A histidine on the face of a helix, beside an exposed β-strand, marks the binding site on the target, a Bola-like protein from Dikarya. The binder is a 73-residue miniprotein. All structures and effects on binding described here come from computer prediction, and none from experiment.

Target sequence: MFRATGITKLQSSATRFLNAQTTTRRSYTQILSDLERQIHTKLMRSHLQPTSLEVSDISGGCGSMFAINIVSPEFKGLGMVKQHKLVNEVLKEEIKGWHGLQLSTKAE

Starting binder: DRLRRQERALNKLEEAVKRGDSKEEIKRIRREGFSPNEYFYPNNEKMRAVAYLALAAEDGDEEEYEEFLSKLQ

Here is the predicted structure of the unmutated complex.
Amino acid sequence: MFRATGITKLQSSATRFLNAQTTTRRSYTQILSDLERQIHTKLMRSHLQPTSLEVSDISGGCGSMFAINIVSPEFKGLGMVKQHKLVNEVLKEEIKGWHGLQLSTKAE
Amino acid sequence: DRLRRQERALNKLEEAVKRGDSKEEIKRIRREGFSPNEYFYPNNEKMRAVAYLALAAEDGDEEEYEEFLSKLQ
Repeated sequence: MFRATGITKLQSSATRFLNAQTTTRRSYTQILSDLERQIHTKLMRSHLQPTSLEVSDISGGCGSMFAINIVSPEFKGLGMVKQHKLVNEVLKEEIKGWHGLQLSTKAE
Repeated sequence: DRLRRQERALNKLEEAVKRGDSKEEIKRIRREGFSPNEYFYPNNEKMRAVAYLALAAEDGDEEEYEEFLSKLQ
């Protein structure tokens, strides 16, 4: 199974096969986790630089309503409306497809 | 059930804005449908503006309050 000349072939074939099989056989729970992870990653990579971030699908697995708790130093000195506007701007395309959003913001 | 309460509160808020009710009345109606720790879950631009208006009223943010008030009138 492990051959020096076949490492690229074996890793390419076996790794691609296992990765493709794993990706294509995701459970409903796995798909829910992926959506939460995508949103989480987007916020973590944003200019908000959150110090704490939680993302949960609260639509019973439909991916249409999320609860987000975010703590960011970029919220310092801003009222709640402005804090919420910053988050909504990062997620503006995603929110178009959602039924709703529960959002909690905190400075720090 | 929670969503229905929130939807009713938002409808009341929209009607209160149309009547020209005071900021204090807006805050009172919001508190009927939302606890202090709840934030709006908009999927409709008009209702999102209503929610932001009520949040601005609660937060004491006069600039945002007037902005959203003008969008609703």

The binder's strand lies near Leu101 and Leu103 of the target, and its third and fourth helices meet the target helix carrying Met80, Val81, His84, Lys85 and Asn88. Each mutant is built on, and compared with, the best design so far, called the current lead. Replacements are always in the binder.

## Mutant 1

With Asn43Thr + Tyr52Val, predicted affinity decreases. Threonine in the loop still rests on the target's His99 but loses asparagine's hydrogen bond to the Trp98 backbone. On the third helix, valine gives up tyrosine's bond to the target's Asn88 and only grazes Val81. Either shorter side chain could be responsible.

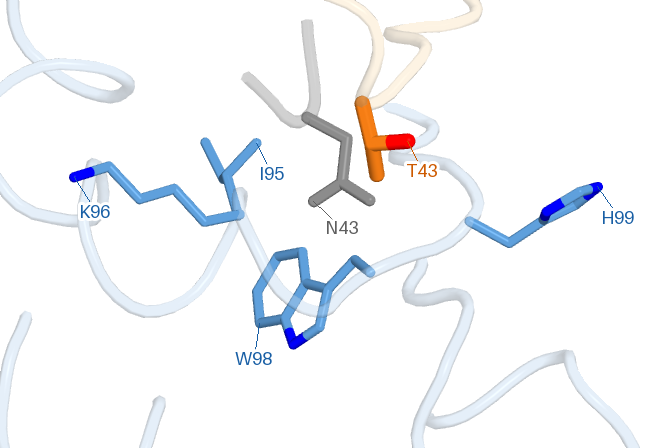
Asn43Thr near the target's Ile95, Lys96, Trp98 and His99, with the old side chain gray, the new one orange and target residues blue. In every panel, a dashed line is a polar contact in that particular model; a bond that most other predictions lack is treated as absent in the text.

## Mutant 2

Leu13Met + Glu64Ala brings a large increase in predicted affinity and becomes the current lead. Position 13 makes no lasting target contact. On the fourth helix, alanine stays against the target's Val81 but drops the salt bridge to Lys85, which therefore seems dispensable. Elsewhere, the binder's Phe40 reaches Met65 and its Tyr41 engages His84, suggesting a better-seated strand, though neither replacement can be credited alone.

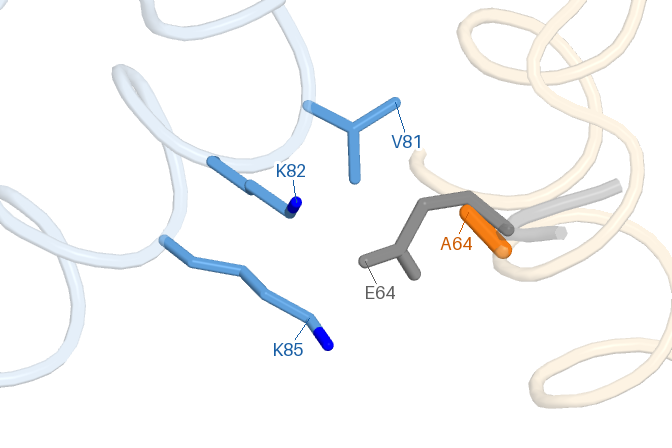
Glu64Ala with the target's Val81, Lys82 and Lys85.

## Mutant 3

For Tyr39Arg + Pro42Val, predicted affinity decreases sharply. Both lie in the binder's strand. Arginine keeps the backbone pairing with the target's Leu103 and hydrogen-bonds to Asn88, but abandons tyrosine's packing against Met80 and His84. Position 42 hardly meets the target either way, so proline may matter by holding the chain's shape.

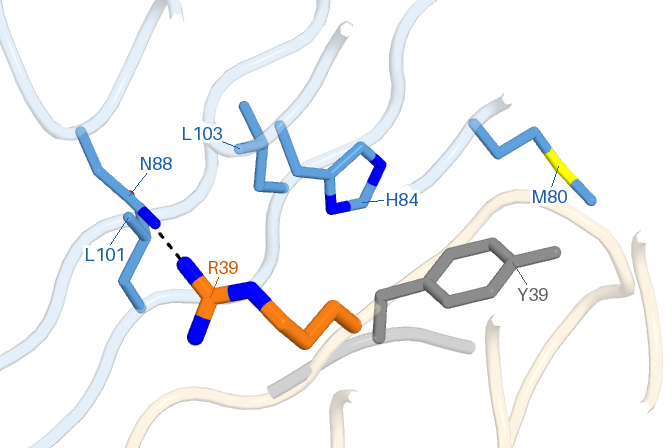
Tyr39Arg with the target's Met80, His84, Asn88, Leu101 and Leu103.

## Mutant 4

Phe40Tyr + Tyr41Phe causes a large decrease in predicted affinity. The pair effectively moves one hydroxyl along the strand. Without it, residue 41 cannot hydrogen-bond to the target's His84; with it, residue 40 loses contact with Leu101. Both rings appear finely matched to their surroundings.

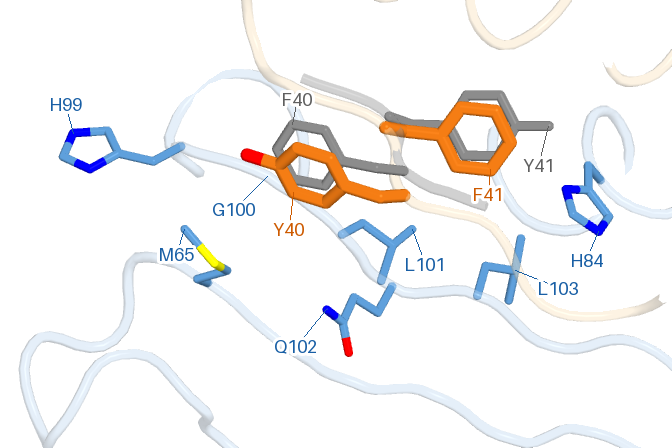
Phe40Tyr and Tyr41Phe with the target's Met65, His84, Leu101, Gln102 and Leu103.

## Mutant 5

Under Pro42Gly + Asp59Asn, predicted affinity again decreases steeply. Asp59, on the third helix, hydrogen-bonds to the backbone of the target's Met80, whereas asparagine merely brushes that residue. Glycine may also loosen the strand, since the binder's Tyr39 and Phe40 lose their contacts with Met80 and Met65, respectively.

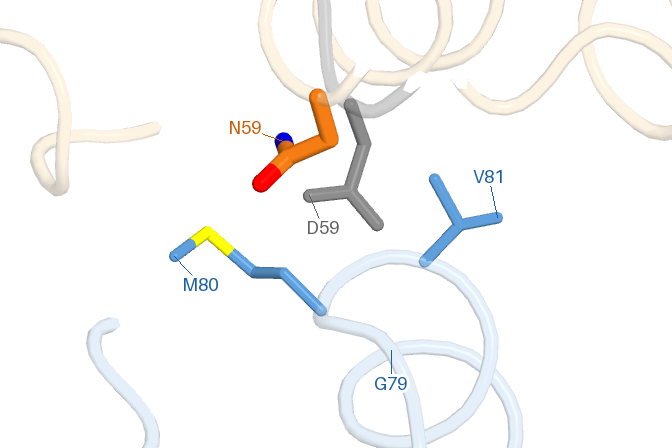
Asp59Asn with the target's Gly79, Met80 and Val81.

## Mutant 6

Glu32Lys + Phe68Glu increases predicted affinity, and both replacements are carried forward. Position 32, on the second helix, has no stable target contact. On the fourth helix, glutamate turns packing against the target's Lys85 into a salt bridge, although the binder's Lys71 now sits near that same positive charge. The bridge is chemically sensible, but its contribution is not isolated.

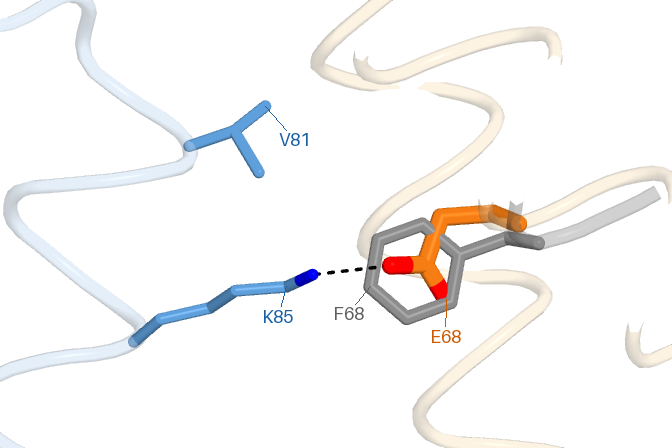
Phe68Glu with the target's Val81 and Lys85.

## Mutant 7

With Arg2Tyr + Tyr52Glu comes a large decrease in predicted affinity. Position 2, on the first helix, only skims the target's Gln102 in either form. Glu52 gains a salt bridge to Lys85 but forfeits tyrosine's hydrogen bond to Asn88. As in mutant 1, a long aromatic with a polar tip seems hard to replace here.

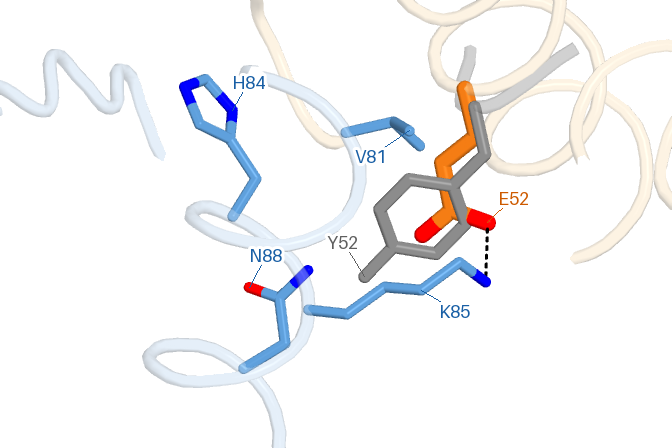
Tyr52Glu with the target's Val81, His84, Lys85 and Asn88.

## Mutant 8

Tyr39Ser + Ala49Ile increases predicted affinity and takes over as the current lead. Ile49, on the third helix, makes no persistent target contact. Serine preserves the backbone pairing with the target's Leu103 while giving up contact with Met80 and His84. The binder's loop residue Asn37 now packs against Met80 and hydrogen-bonds to His84 and Ser104, so the smaller side chain may make room for it.

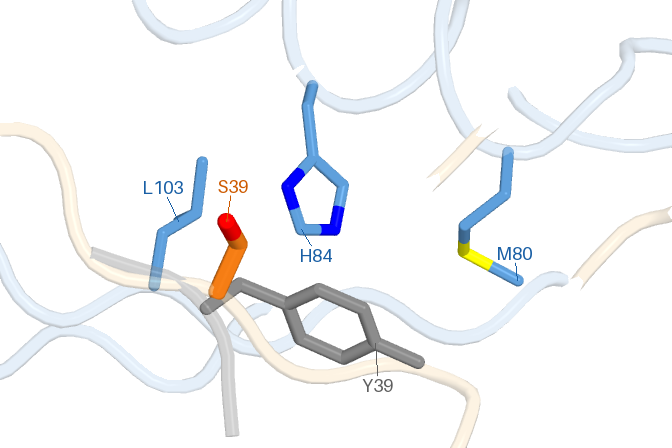
Tyr39Ser with the target's Met80, His84 and Leu103.

## Mutant 9

For Glu38Asp + Tyr41His, predicted affinity decreases. In the strand, Asp38 gains a hydrogen bond to the target's Ser104, but the binder's Asn37 loses its own, along with its Met80 contact. His41 still hydrogen-bonds to the target's His84 without packing against it, suggesting that the bond alone is insufficient.

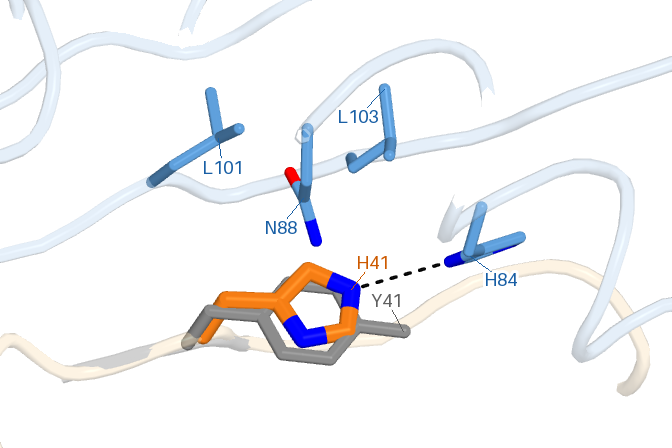
Tyr41His with the target's His84, Asn88, Leu101 and Leu103.

## Mutant 10

Gly33Phe + Glu68Phe leaves predicted affinity essentially unchanged, and the current lead stays. Position 33, on the second helix, has no regular target contact. The restored Phe68 exchanges the salt bridge for packing against the target's Val81 and Lys85. Either chemistry seems acceptable, which cautions against crediting the bridge for mutant 6.

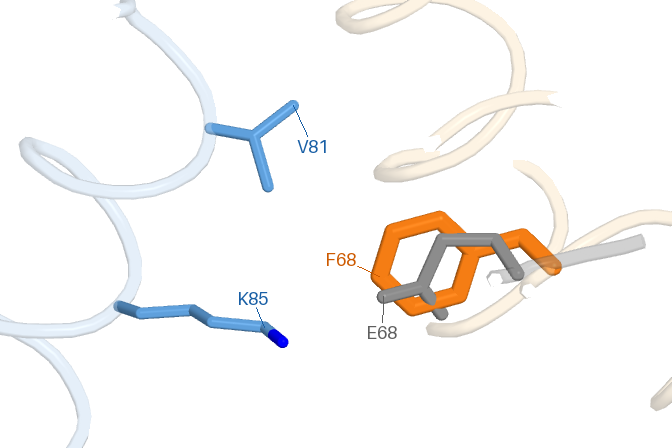
Glu68Phe with the target's Val81 and Lys85.

## Mutant 11

After Arg48Lys + Ala64Gly, predicted affinity is about the same, so neither is kept. On the third helix, lysine loses arginine's hydrogen bond to the target's Asn88 and scarcely reaches Ile95. Glycine loses alanine's contact with Val81. Both interactions appear to contribute little.

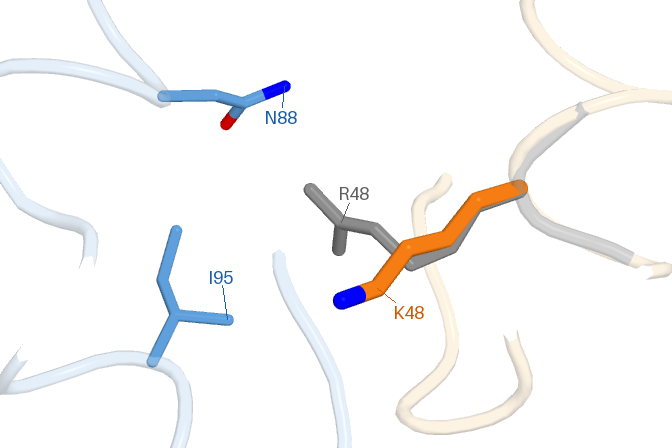
Arg48Lys with the target's Asn88 and Ile95.

## Mutant 12

Leu3Glu + Asp59Asn makes no clear difference to predicted affinity and is set aside. On the first helix, glutamate keeps leucine's contact with the target's Met65 and adds Ile58. Asn59 packs against Met80 without the backbone hydrogen bond. This tolerance points to Pro42Gly as the likelier cause in mutant 5, although the backgrounds differ.

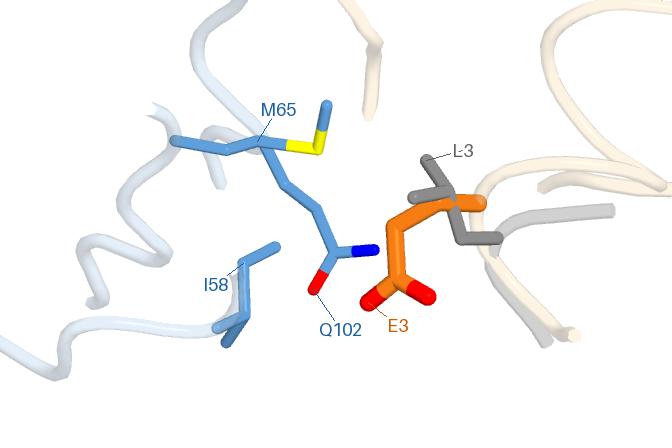
Leu3Glu with the target's Ile58, Met65 and Gln102.

## Mutant 13

With Ser39Asn + Arg48Val, predicted affinity holds steady, and the current lead remains. Asparagine pairs with the target's Leu103 through its backbone, just as serine does. Valine makes no lasting target contact, further evidence that the bond from Arg48 to the target's Asn88 is optional.

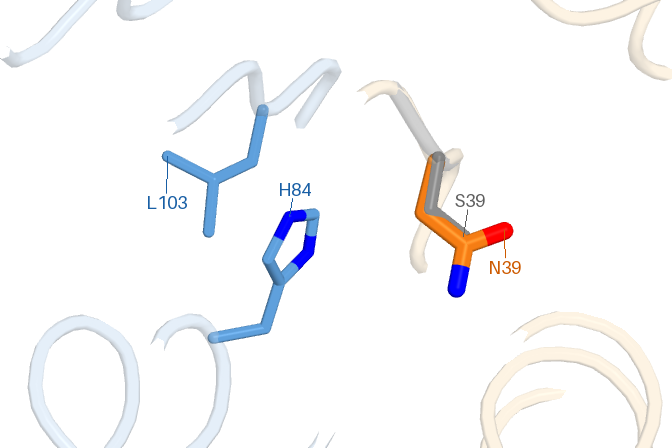
Ser39Asn with the target's His84 and Leu103.

## Mutant 14

Ser39Pro + Ala56Gly produces a large decrease in predicted affinity. Proline retains a backbone bond to the target's Leu103 and packs against His84, but the binder's Asn37 loses its contacts with Met80, His84 and Ser104. The rigid ring may displace that loop. Position 56 lies only marginally against the target's Val81 in either form, though glycine could weaken the third helix.

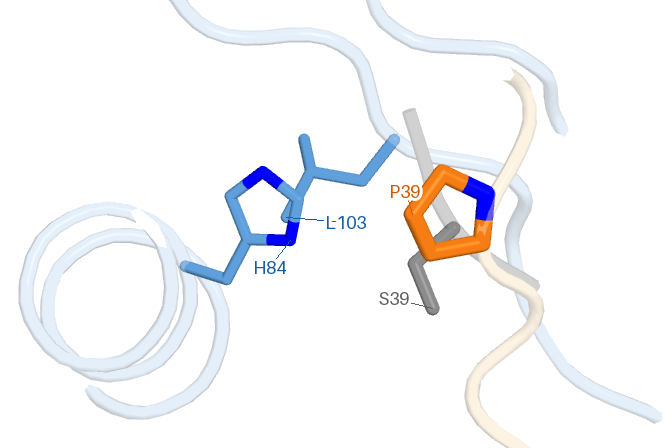
Ser39Pro with the target's His84 and Leu103.

## Mutant 15

Leu55Ile + Asp59Glu decreases predicted affinity. Isoleucine meets the same target residues as leucine: Met80, Val81 and His84. Glutamate keeps the bond to the Met80 backbone and adds contact with Gly79. Apart from the binder's Asn37 leaving Met80, the contacts offer little explanation.

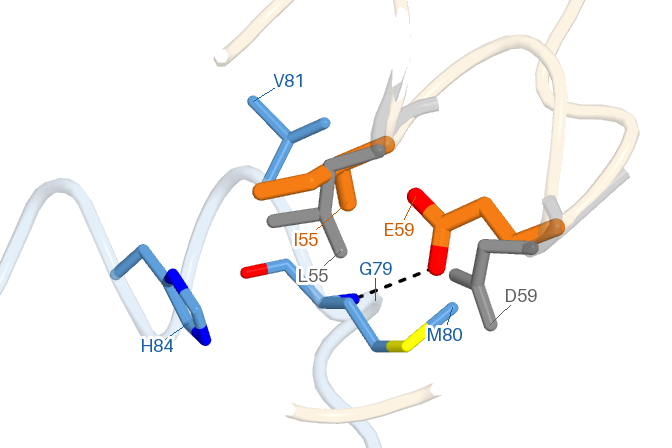
Leu55Ile and Asp59Glu with the target's Gly79, Met80, Val81 and His84.

## Mutant 16

For Asn37His + Tyr41Trp, predicted affinity decreases greatly. His37 loses the hydrogen bond to the target's Ser104 and one of the bonds to the Thr105 backbone. Trp41 keeps its bond to His84 and extends its packing to Asn88 and Leu101. The extra contact does not rescue the pair, perhaps because the larger rings crowd the site.

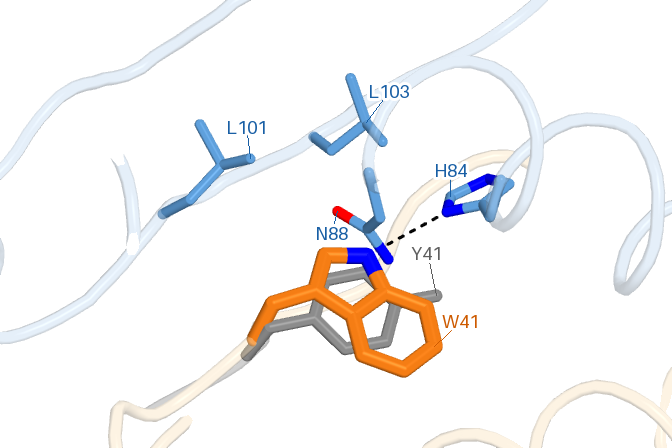
Tyr41Trp with the target's His84, Asn88, Leu101 and Leu103.

## What the target wants

The best design is mutant 8, carrying Leu13Met, Glu32Lys, Tyr39Ser, Ala49Ile, Glu64Ala and Phe68Glu. Its predicted affinity is far above that of the starting binder, and its interface is modelled with confidence.

Final binder: DRLRRQERALNKMEEAVKRGDSKEEIKRIRRKGFSPNESFYPNNEKMRIVAYLALAAEDGDEEAYEEELSKLQ

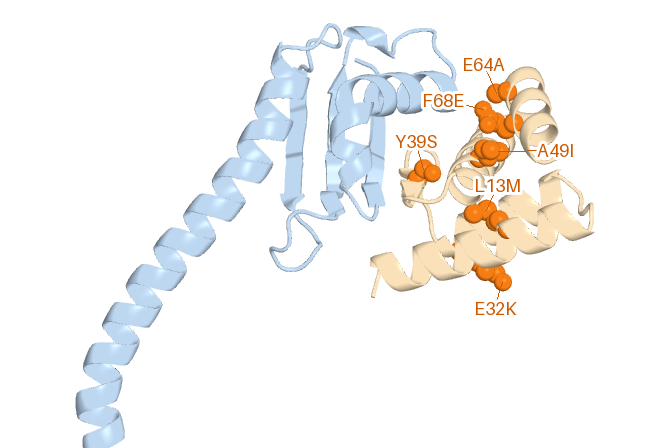
The final complex, with the target pale blue, the binder pale orange and side chains that differ from the start as orange spheres.

The predictions favor a binder strand whose backbone pairs with the target's Leu101 and Leu103. Along it, they favor a small polar residue at 39, phenylalanine at 40 against Met65, and tyrosine at 41 to both pack against and hydrogen-bond to His84. Asparagines at binder positions 37 and 43 fasten the flanking loops to the target.

Against the target helix, the favored binder residues are Tyr52, reaching Asn88, and Leu55, covering Met80, Val81 and His84. Position 59 accepts aspartate and apparently asparagine, 64 suits a small side chain, 68 takes glutamate or phenylalanine, and 48 is permissive.

The predictions argue against replacing the binder's Tyr41, Pro42 or Tyr52, and against arginine or proline at 39, though each such change came paired with another. An added salt bridge to the target's Lys85 is no guarantee of higher predicted affinity.